# Fitting a two-helix minibinder to a monooxygenase

The surface this binder covers is a helical stretch of an antibiotic biosynthesis monooxygenase from Actinomycetes, together with the loop after it and the tip of the target's C-terminus. It offers nonpolar side chains and exposed backbone, with charged residues scattered around them.

The target sequence is MLVVNRFQVTDVEVFRADARAALKALSARPGFVAGHCGGSVDEEETWVLVTRWDSVGSYRRALSAYDVKMYATPLLARALPEASAFEVNLEAGPDGDVVEHDSDRSAQPWRGSTDDGAARR

The starting binder, 67 residues long, is SEDEEEDKRLFKKYKKIHQKLVEKLMKLKAKLEKSGGNDPELMKEYDEVEAAIFEVKDILIALKNRN

Backbone model:
Amino acid sequence: MLVVNRFQVTDVEVFRADARAALKALSARPGFVAGHCGGSVDEEETWVLVTRWDSVGSYRRALSAYDVKMYATPLLARALPEASAFEVNLEAGPDGDVVEHDSDRSAQPWRGSTDDGAARR
Amino acid sequence: SEDEEEDKRLFKKYKKIHQKLVEKLMKLKAKLEKSGGNDPELMKEYDEVEAAIFEVKDILIALKNRN
């Protein structure tokens, strides 16, 4: 599970403080793998917050935690309105091995309203 | 087209709603921090505003994808 949120940032110091608090809250949740926050090298006002989770379920459960609701969700709420939740399909490390992951989404015959919850964040 | 113009108008409308909801969330957060998190009515309101924000974001994403 890969979560990518992009931001338009006018006050970098405030944003970095908010991102630090968000990463601290998120990283304490079960199933958190890694997180990165960075500014675009091409666009001064564009920043990204990227987190990796071991499953969609662990990410969804993390969003219910009080500390995440208080210190991460207000920042995620301000992210640009773009698709943010991605199922990891291909992954590689520095050893050059490319790992392919299976997807369970193809087993759903009809779009349900409950499936929209994962895309909200 | 006229459908694209309507979608752009709705996008601007919901973007303003989103901004107001985020402002409301921040005010509720500040009140919760002052109360030490011991106000169930305030926490319920916070959760409702949170849900509304992400519902509006879903609408914005859908409108953007149609253009």

Every structure and every change in binding described here is a prediction, not a measurement. At each step, a script makes one or more substitutions in the baseline, the best design so far.

## 1. What does L32K do in the first helix?

It scores far below the starting design. The binder's Leu32 rests against the target's Met70. Lysine keeps that contact and reaches Tyr66, but it brings a charge to a largely nonpolar spot. The fit shifts elsewhere too: the binder's Lys57 loses its hydrogen bonds to the target backbone. Leucine stays.

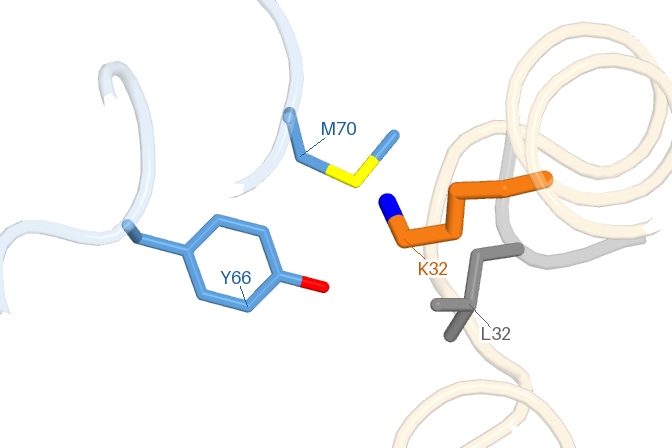
L32K beside target Tyr66 and Met70, with the old side chain in gray, the new one in orange and target residues in blue. Only one of the repeated predictions is pictured each time, with dashes for its possible hydrogen bonds; the text counts only contacts that most of the models share.

## 2. How does M43Q fare in the second helix?

M43Q is expected to reduce affinity sharply. The binder's Met43 lies against the ring of target Tyr66, whereas glutamine only grazes Tyr66 and Met70. The binder's Glu50 also loses its salt bridge to target Arg121. A polar amide is probably a poor replacement for methionine's greasy tip, and the baseline is unchanged.

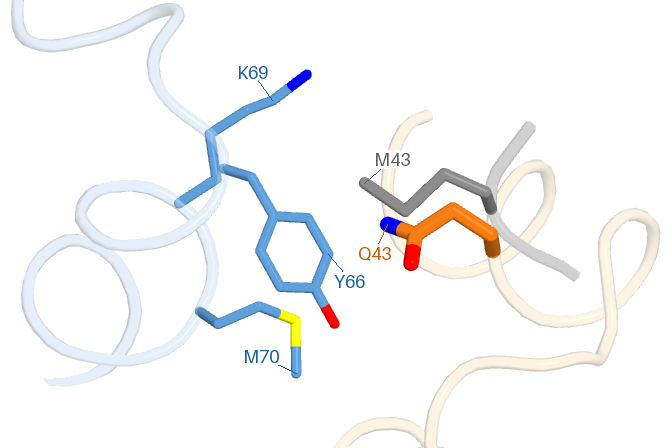
M43Q near target Tyr66, Lys69 and Met70.

## 3. What happens with I61T?

This design scores above the baseline and replaces it. The binder's Ile61 sits against Pro81 and Glu82 in the target's loop. Threonine, also branched, keeps those contacts and adds hydrogen bonds to the backbone of both residues. Loops often leave backbone groups unpaired, which may be why a small hydroxyl suits this spot.

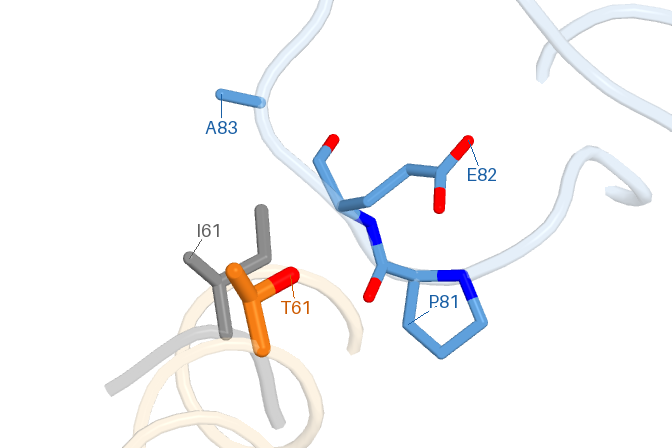
I61T beside target Pro81, Glu82 and Ala83.

## 4. What does M26Y change?

M26Y is expected to enhance affinity, and it joins Thr61 in the baseline. The binder's Met26 touches only target Pro74. Tyrosine lies against both Pro74 and Arg78, and forms hydrogen bonds with the Pro74 backbone and with Arg78. The gain plausibly comes from combining a broad ring with a polar tip.

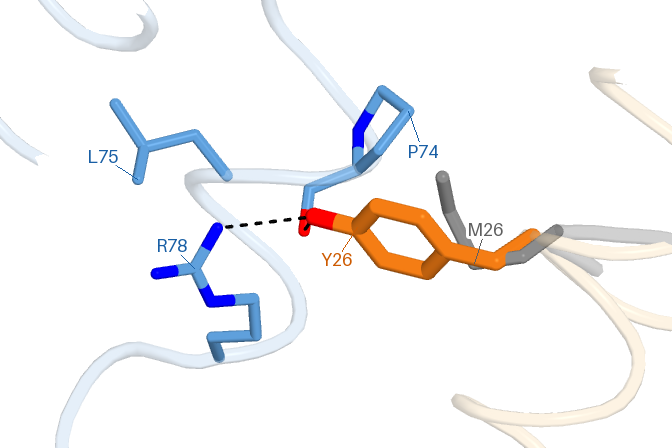
M26Y with target Pro74, Leu75 and Arg78.

## 5. How do Y26L, K29F and E33A do together?

The trio scores far below the baseline and is dropped. No reliable binding arrangement emerges, so the new contacts are unknown. The substitutions remove Tyr26's hydrogen bonding, replace the Lys29 that lies across target Met70 and Pro74, and trim Glu33 near target Tyr71. Their effects cannot be separated.

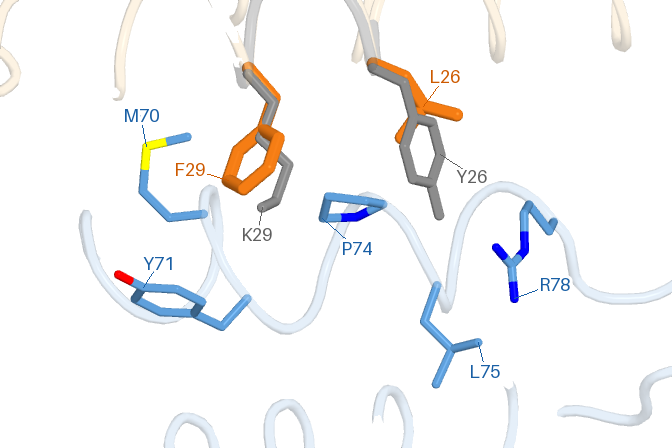
K29F and Y26L, with target Met70, Tyr71, Pro74, Leu75 and Arg78.

## 6. What is the effect of K64H?

Affinity is expected to fall, so Lys64 stays. This binder lysine forms a salt bridge with target Glu82. Histidine, shorter and mostly uncharged, makes no lasting contact, and the binder's Thr61 slips off Pro81. Reach and positive charge both seem useful here.

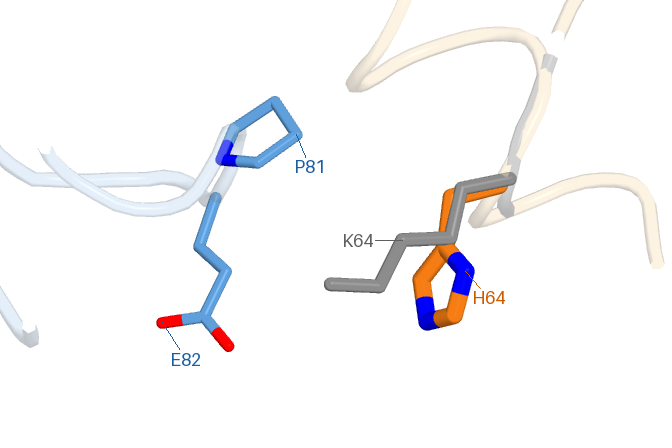
K64H near target Pro81 and Glu82.

## 7. Where does K57M leave the design?

It scores about level with the baseline and is not adopted. The binder's Lys57 hydrogen-bonds to the backbone of target Leu76 and Ala79 and touches Ala77. Methionine gives up those bonds but nestles against Ala77 and Ala79. Nonpolar contact may roughly make up for the lost polar interactions.

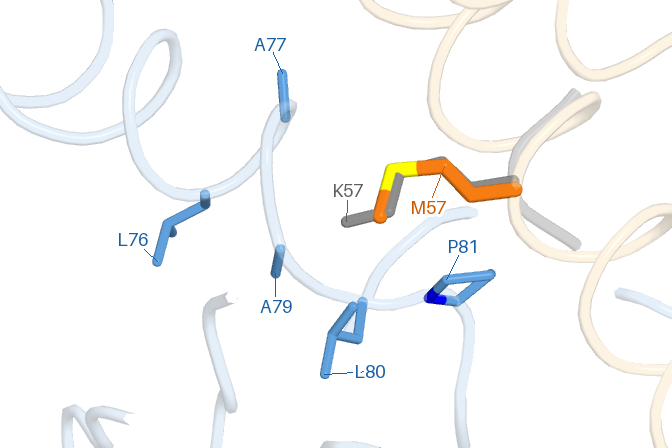
K57M with target Leu76, Ala77, Ala79, Leu80 and Pro81.

## 8. What comes of Y26K?

A large reduction in affinity is expected, and tyrosine remains. The binder's Lys26 finds no stable hold on the target, so the packing and hydrogen bonds with Pro74 and Arg78 are gone. Its positive charge may also be unwelcome near the arginine. As a lone substitution, it confirms that this position matters to the prediction.

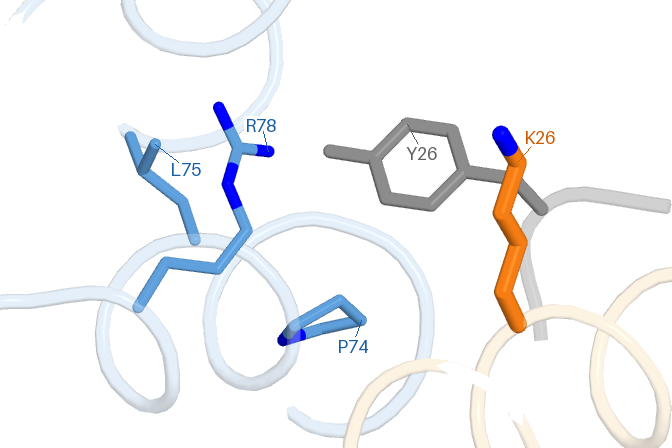
Y26K near target Pro74, Leu75 and Arg78.

## 9. What about D47W, F54L and K57V?

Together they score far below the baseline, which stands. The model cannot place this binder with confidence. In the baseline, Asp47 pairs with target Lys69, Phe54 covers Thr73, Leu76 and Ala77, and Lys57 bonds to the target backbone. Disturbing so much of the second helix may be too much, though no single culprit can be named.

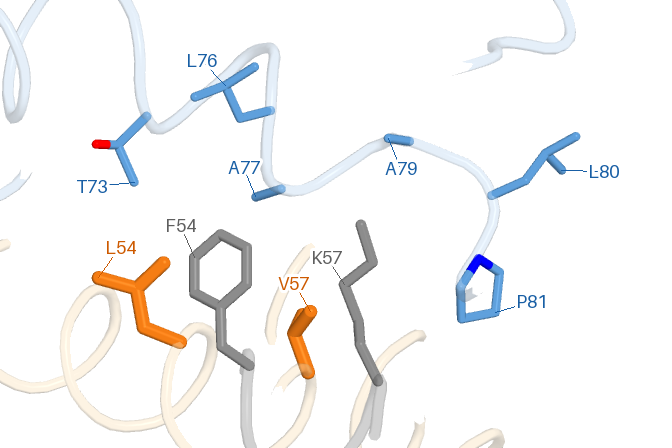
K57V and F54L, with target Thr73, Leu76, Ala77 and Ala79 through Pro81.

## 10. How does the design respond to Y26E, I53K and L60Q?

The set is expected to reduce affinity greatly and is discarded. The binder's position becomes uncertain. Tyr26, Ile53 and Leu60 had covered target Pro74, Ala77 and Pro81 respectively, and all become charged or polar. Those small nonpolar surfaces probably make poor partners for such side chains.

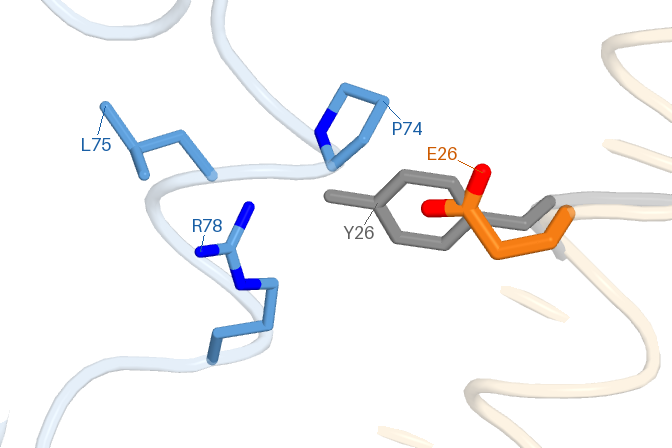
Y26E, with the variant laid onto the earlier design's pose, near target Pro74, Leu75 and Arg78.

## 11. What does V22Y bring?

V22Y scores below the baseline, so valine stays. The binder's Val22 only brushes target Ala77 and Arg78. Tyrosine contacts both, along with Pro74, and hydrogen-bonds to the Pro74 backbone. However, Tyr26, one helical turn away, loses its hold on Pro74 and its hydrogen bond to Arg78. The two rings appear to compete for one site.

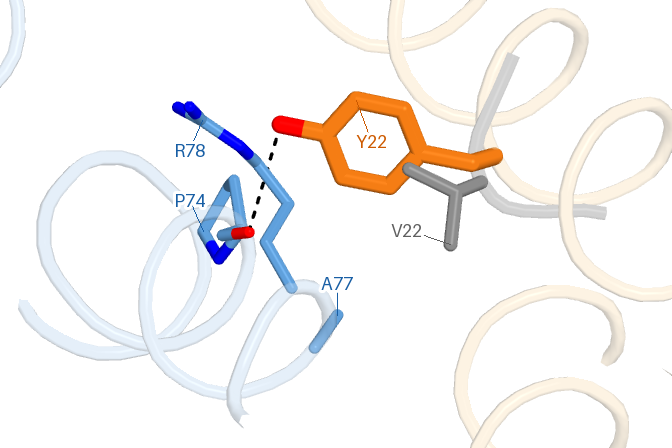
V22Y with target Pro74, Ala77 and Arg78.

## 12. What follows from E33S, D47Q and E50M?

This variant scores well below the baseline, a large drop, and is set aside. The binder's Asp47 and Glu50 both form salt bridges with target Lys69. Gln47 hardly reaches that lysine, Met50 lies against Thr73 and Pro74, and Ser33 has no consistent partner. Leaving Lys69 without its acids is a likely cost, although the substitutions are not tested separately.

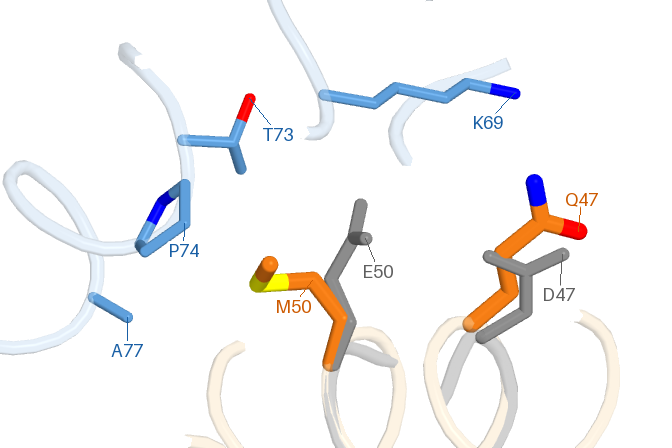
E50M and D47Q, with the old binder laid onto the new pose, near target Lys69, Thr73, Pro74 and Ala77.

## 13. How does M43E compare?

It is expected to reduce affinity, and Met43 is retained. Glutamate makes only glancing contact with target Tyr66. The binder's Glu50 gains a hydrogen bond to Thr73 but loses its salt bridge to Lys69. With glutamine also scoring lower in step 2, position 43 seems to prefer a nonpolar side chain.

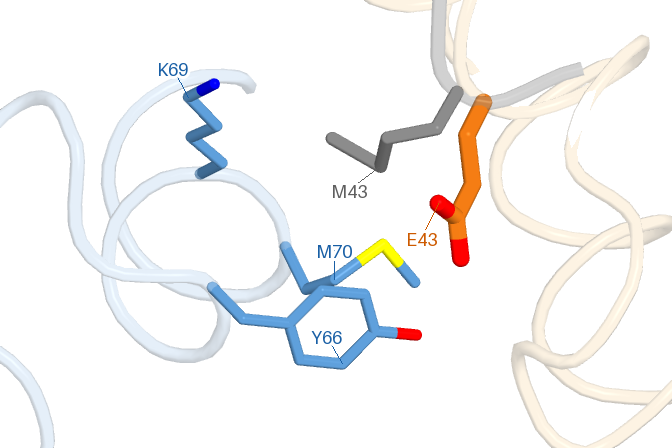
M43E near target Tyr66, Lys69 and Met70.

## 14. What do F54S, K57M and L60M add up to?

Expected affinity is essentially unchanged, and the baseline stays. Ser54 loses phenylalanine's contacts with target Thr73, Leu76 and Ala77. Met57 lies against Ala77 and Ala79, Met60 keeps leucine's contact with Pro81, and the binder's Phe11 now reaches Pro81 too. These contacts may offset the missing ring, or the ring may matter less than its footprint suggests.

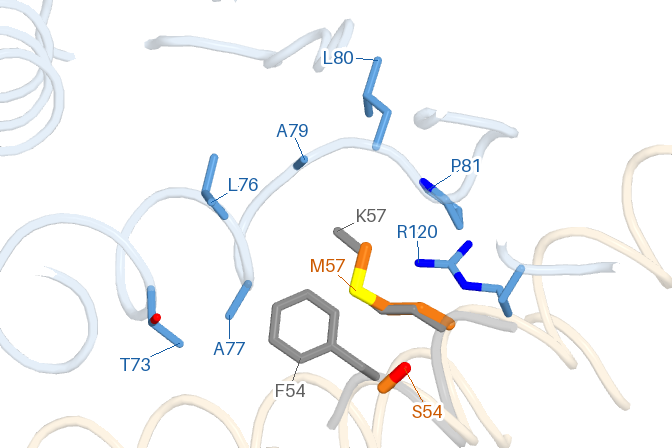
K57M and F54S, with target residues including Thr73, Leu76, Ala77 and Ala79.

## 15. What is the result of Y26L, L32I and E50D?

The combination scores below the baseline and is not kept. Leu26 just skims target Pro74, without tyrosine's hydrogen bonds. Ile32 touches Tyr66 as well as Met70. The shorter Asp50 stays against Thr73 but no longer pairs with Lys69, and the binder's Phe54 loses its contacts too. Several of these losses could contribute.

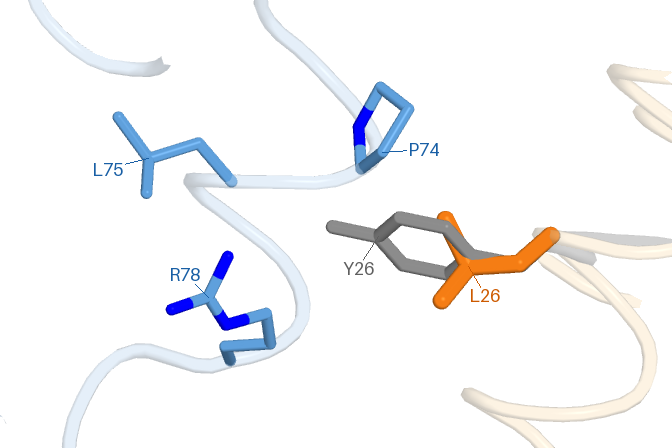
Y26L near target Pro74, Leu75 and Arg78.

## 16. Where do Y46F, F54W and L60M lead?

They are expected to enhance affinity, and all three enter the baseline. Phe46 gives up tyrosine's hydrogen bond to the target's Lys69 backbone but still lies against Lys69 and Met70. Trp54 keeps Leu76 and Ala77 and trades Thr73 for Arg121, while Met60 stays on Pro81.

Elsewhere, the binder's Phe11 reaches Pro81, and its Lys29 and Lys64 gain hydrogen bonds to the backbone of Met70 and Pro81 respectively. The binder may be seated more snugly overall, but the credit belongs to the group.

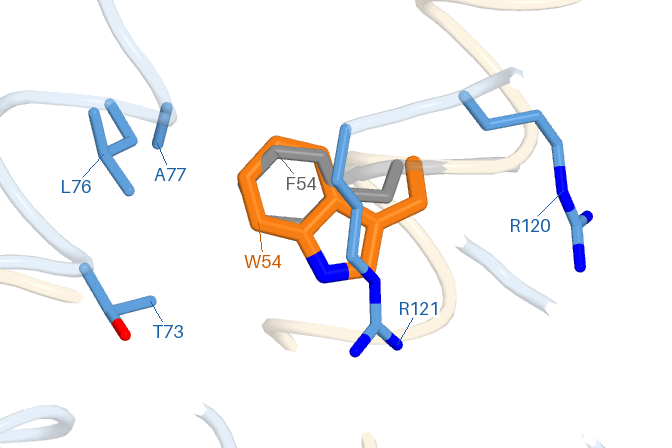
F54W with target Thr73, Leu76, Ala77, Arg120 and Arg121.

## 17. What happens under K29Y, L32F and K64L?

The design scores far below the baseline and is rejected. The prediction settles on no trustworthy arrangement. The binder loses the lysines that bond to the target's Met70 backbone and pair with Glu82, and gains two rings where its side chains had met Met70. Crowding and lost polar contacts are both plausible causes.

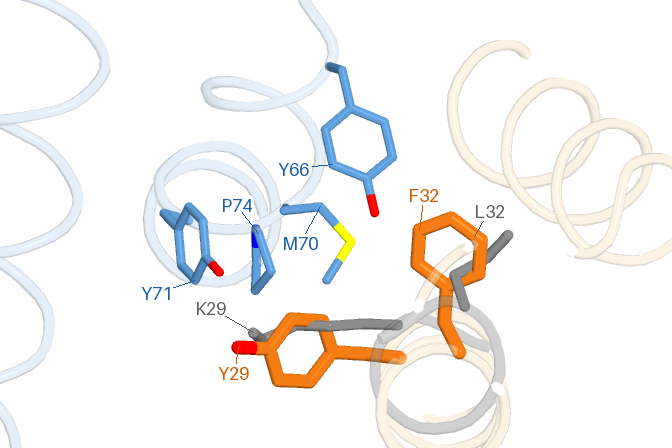
K29Y and L32F, with target Tyr66, Met70, Tyr71 and Pro74.

## 18. What does L25R do?

Affinity is expected to drop steeply, so leucine stays. The binder's Leu25 sits against target Pro74, and with arginine there the complex can no longer be modelled reliably. A long, charged side chain probably fits badly against the proline ring.

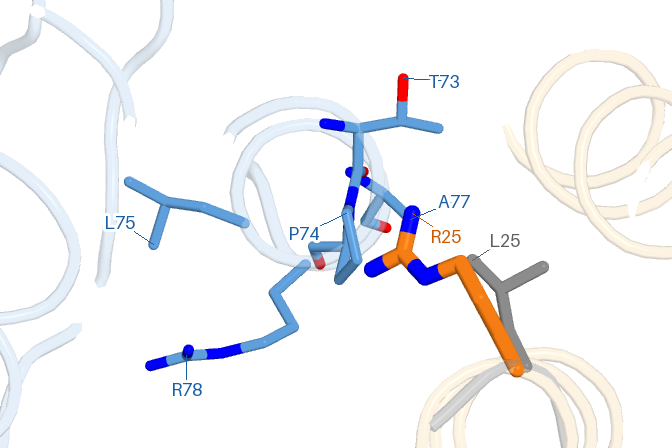
L25R, with the variant laid onto the earlier design's pose, near target Thr73, Pro74, Leu75, Ala77 and Arg78.

## What this target wants from a binder

The best design comes from step 16 and carries M26Y, Y46F, F54W, L60M and I61T. It scores far above the start, with a confidently predicted interface.

Its sequence is SEDEEEDKRLFKKYKKIHQKLVEKLYKLKAKLEKSGGNDPELMKEFDEVEAAIWEVKDIMTALKNRN

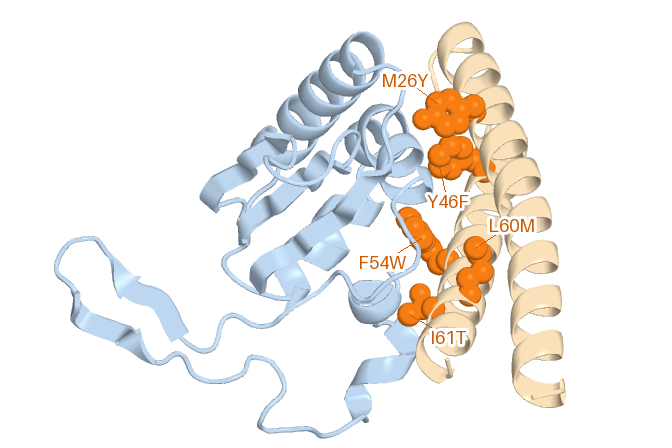
The final complex, with the target in pale blue, the binder in pale orange and side chains that differ from the start as orange spheres.

The predictions favor nonpolar cover for the target's helical stretch: the binder's Leu25 on Pro74, Leu32 on Met70 and Met43 on Tyr66. Ile53 on Ala77, Phe46 against Lys69 and Met70, Trp54 over Leu76 and Ala77, and Met60 on Pro81 extend that cover, though the evidence for them comes only from grouped substitutions.

They also favor side chains that both pack and hydrogen-bond. The clearest cases are the binder's Tyr26 at target Pro74 and Arg78, and its Thr61 at the backbone of Pro81 and Glu82. Complementary charges complete the interface, with Lys64 facing target Glu82 and, less directly tested, Asp47 and Glu50 facing Lys69. Position 57 accepts either lysine or methionine.

What the predictions disfavor is charge at binder positions 25 and 32, a polar side chain at 43, lysine at 26, histidine at 64, and a second tyrosine at 22 that competes with Tyr26.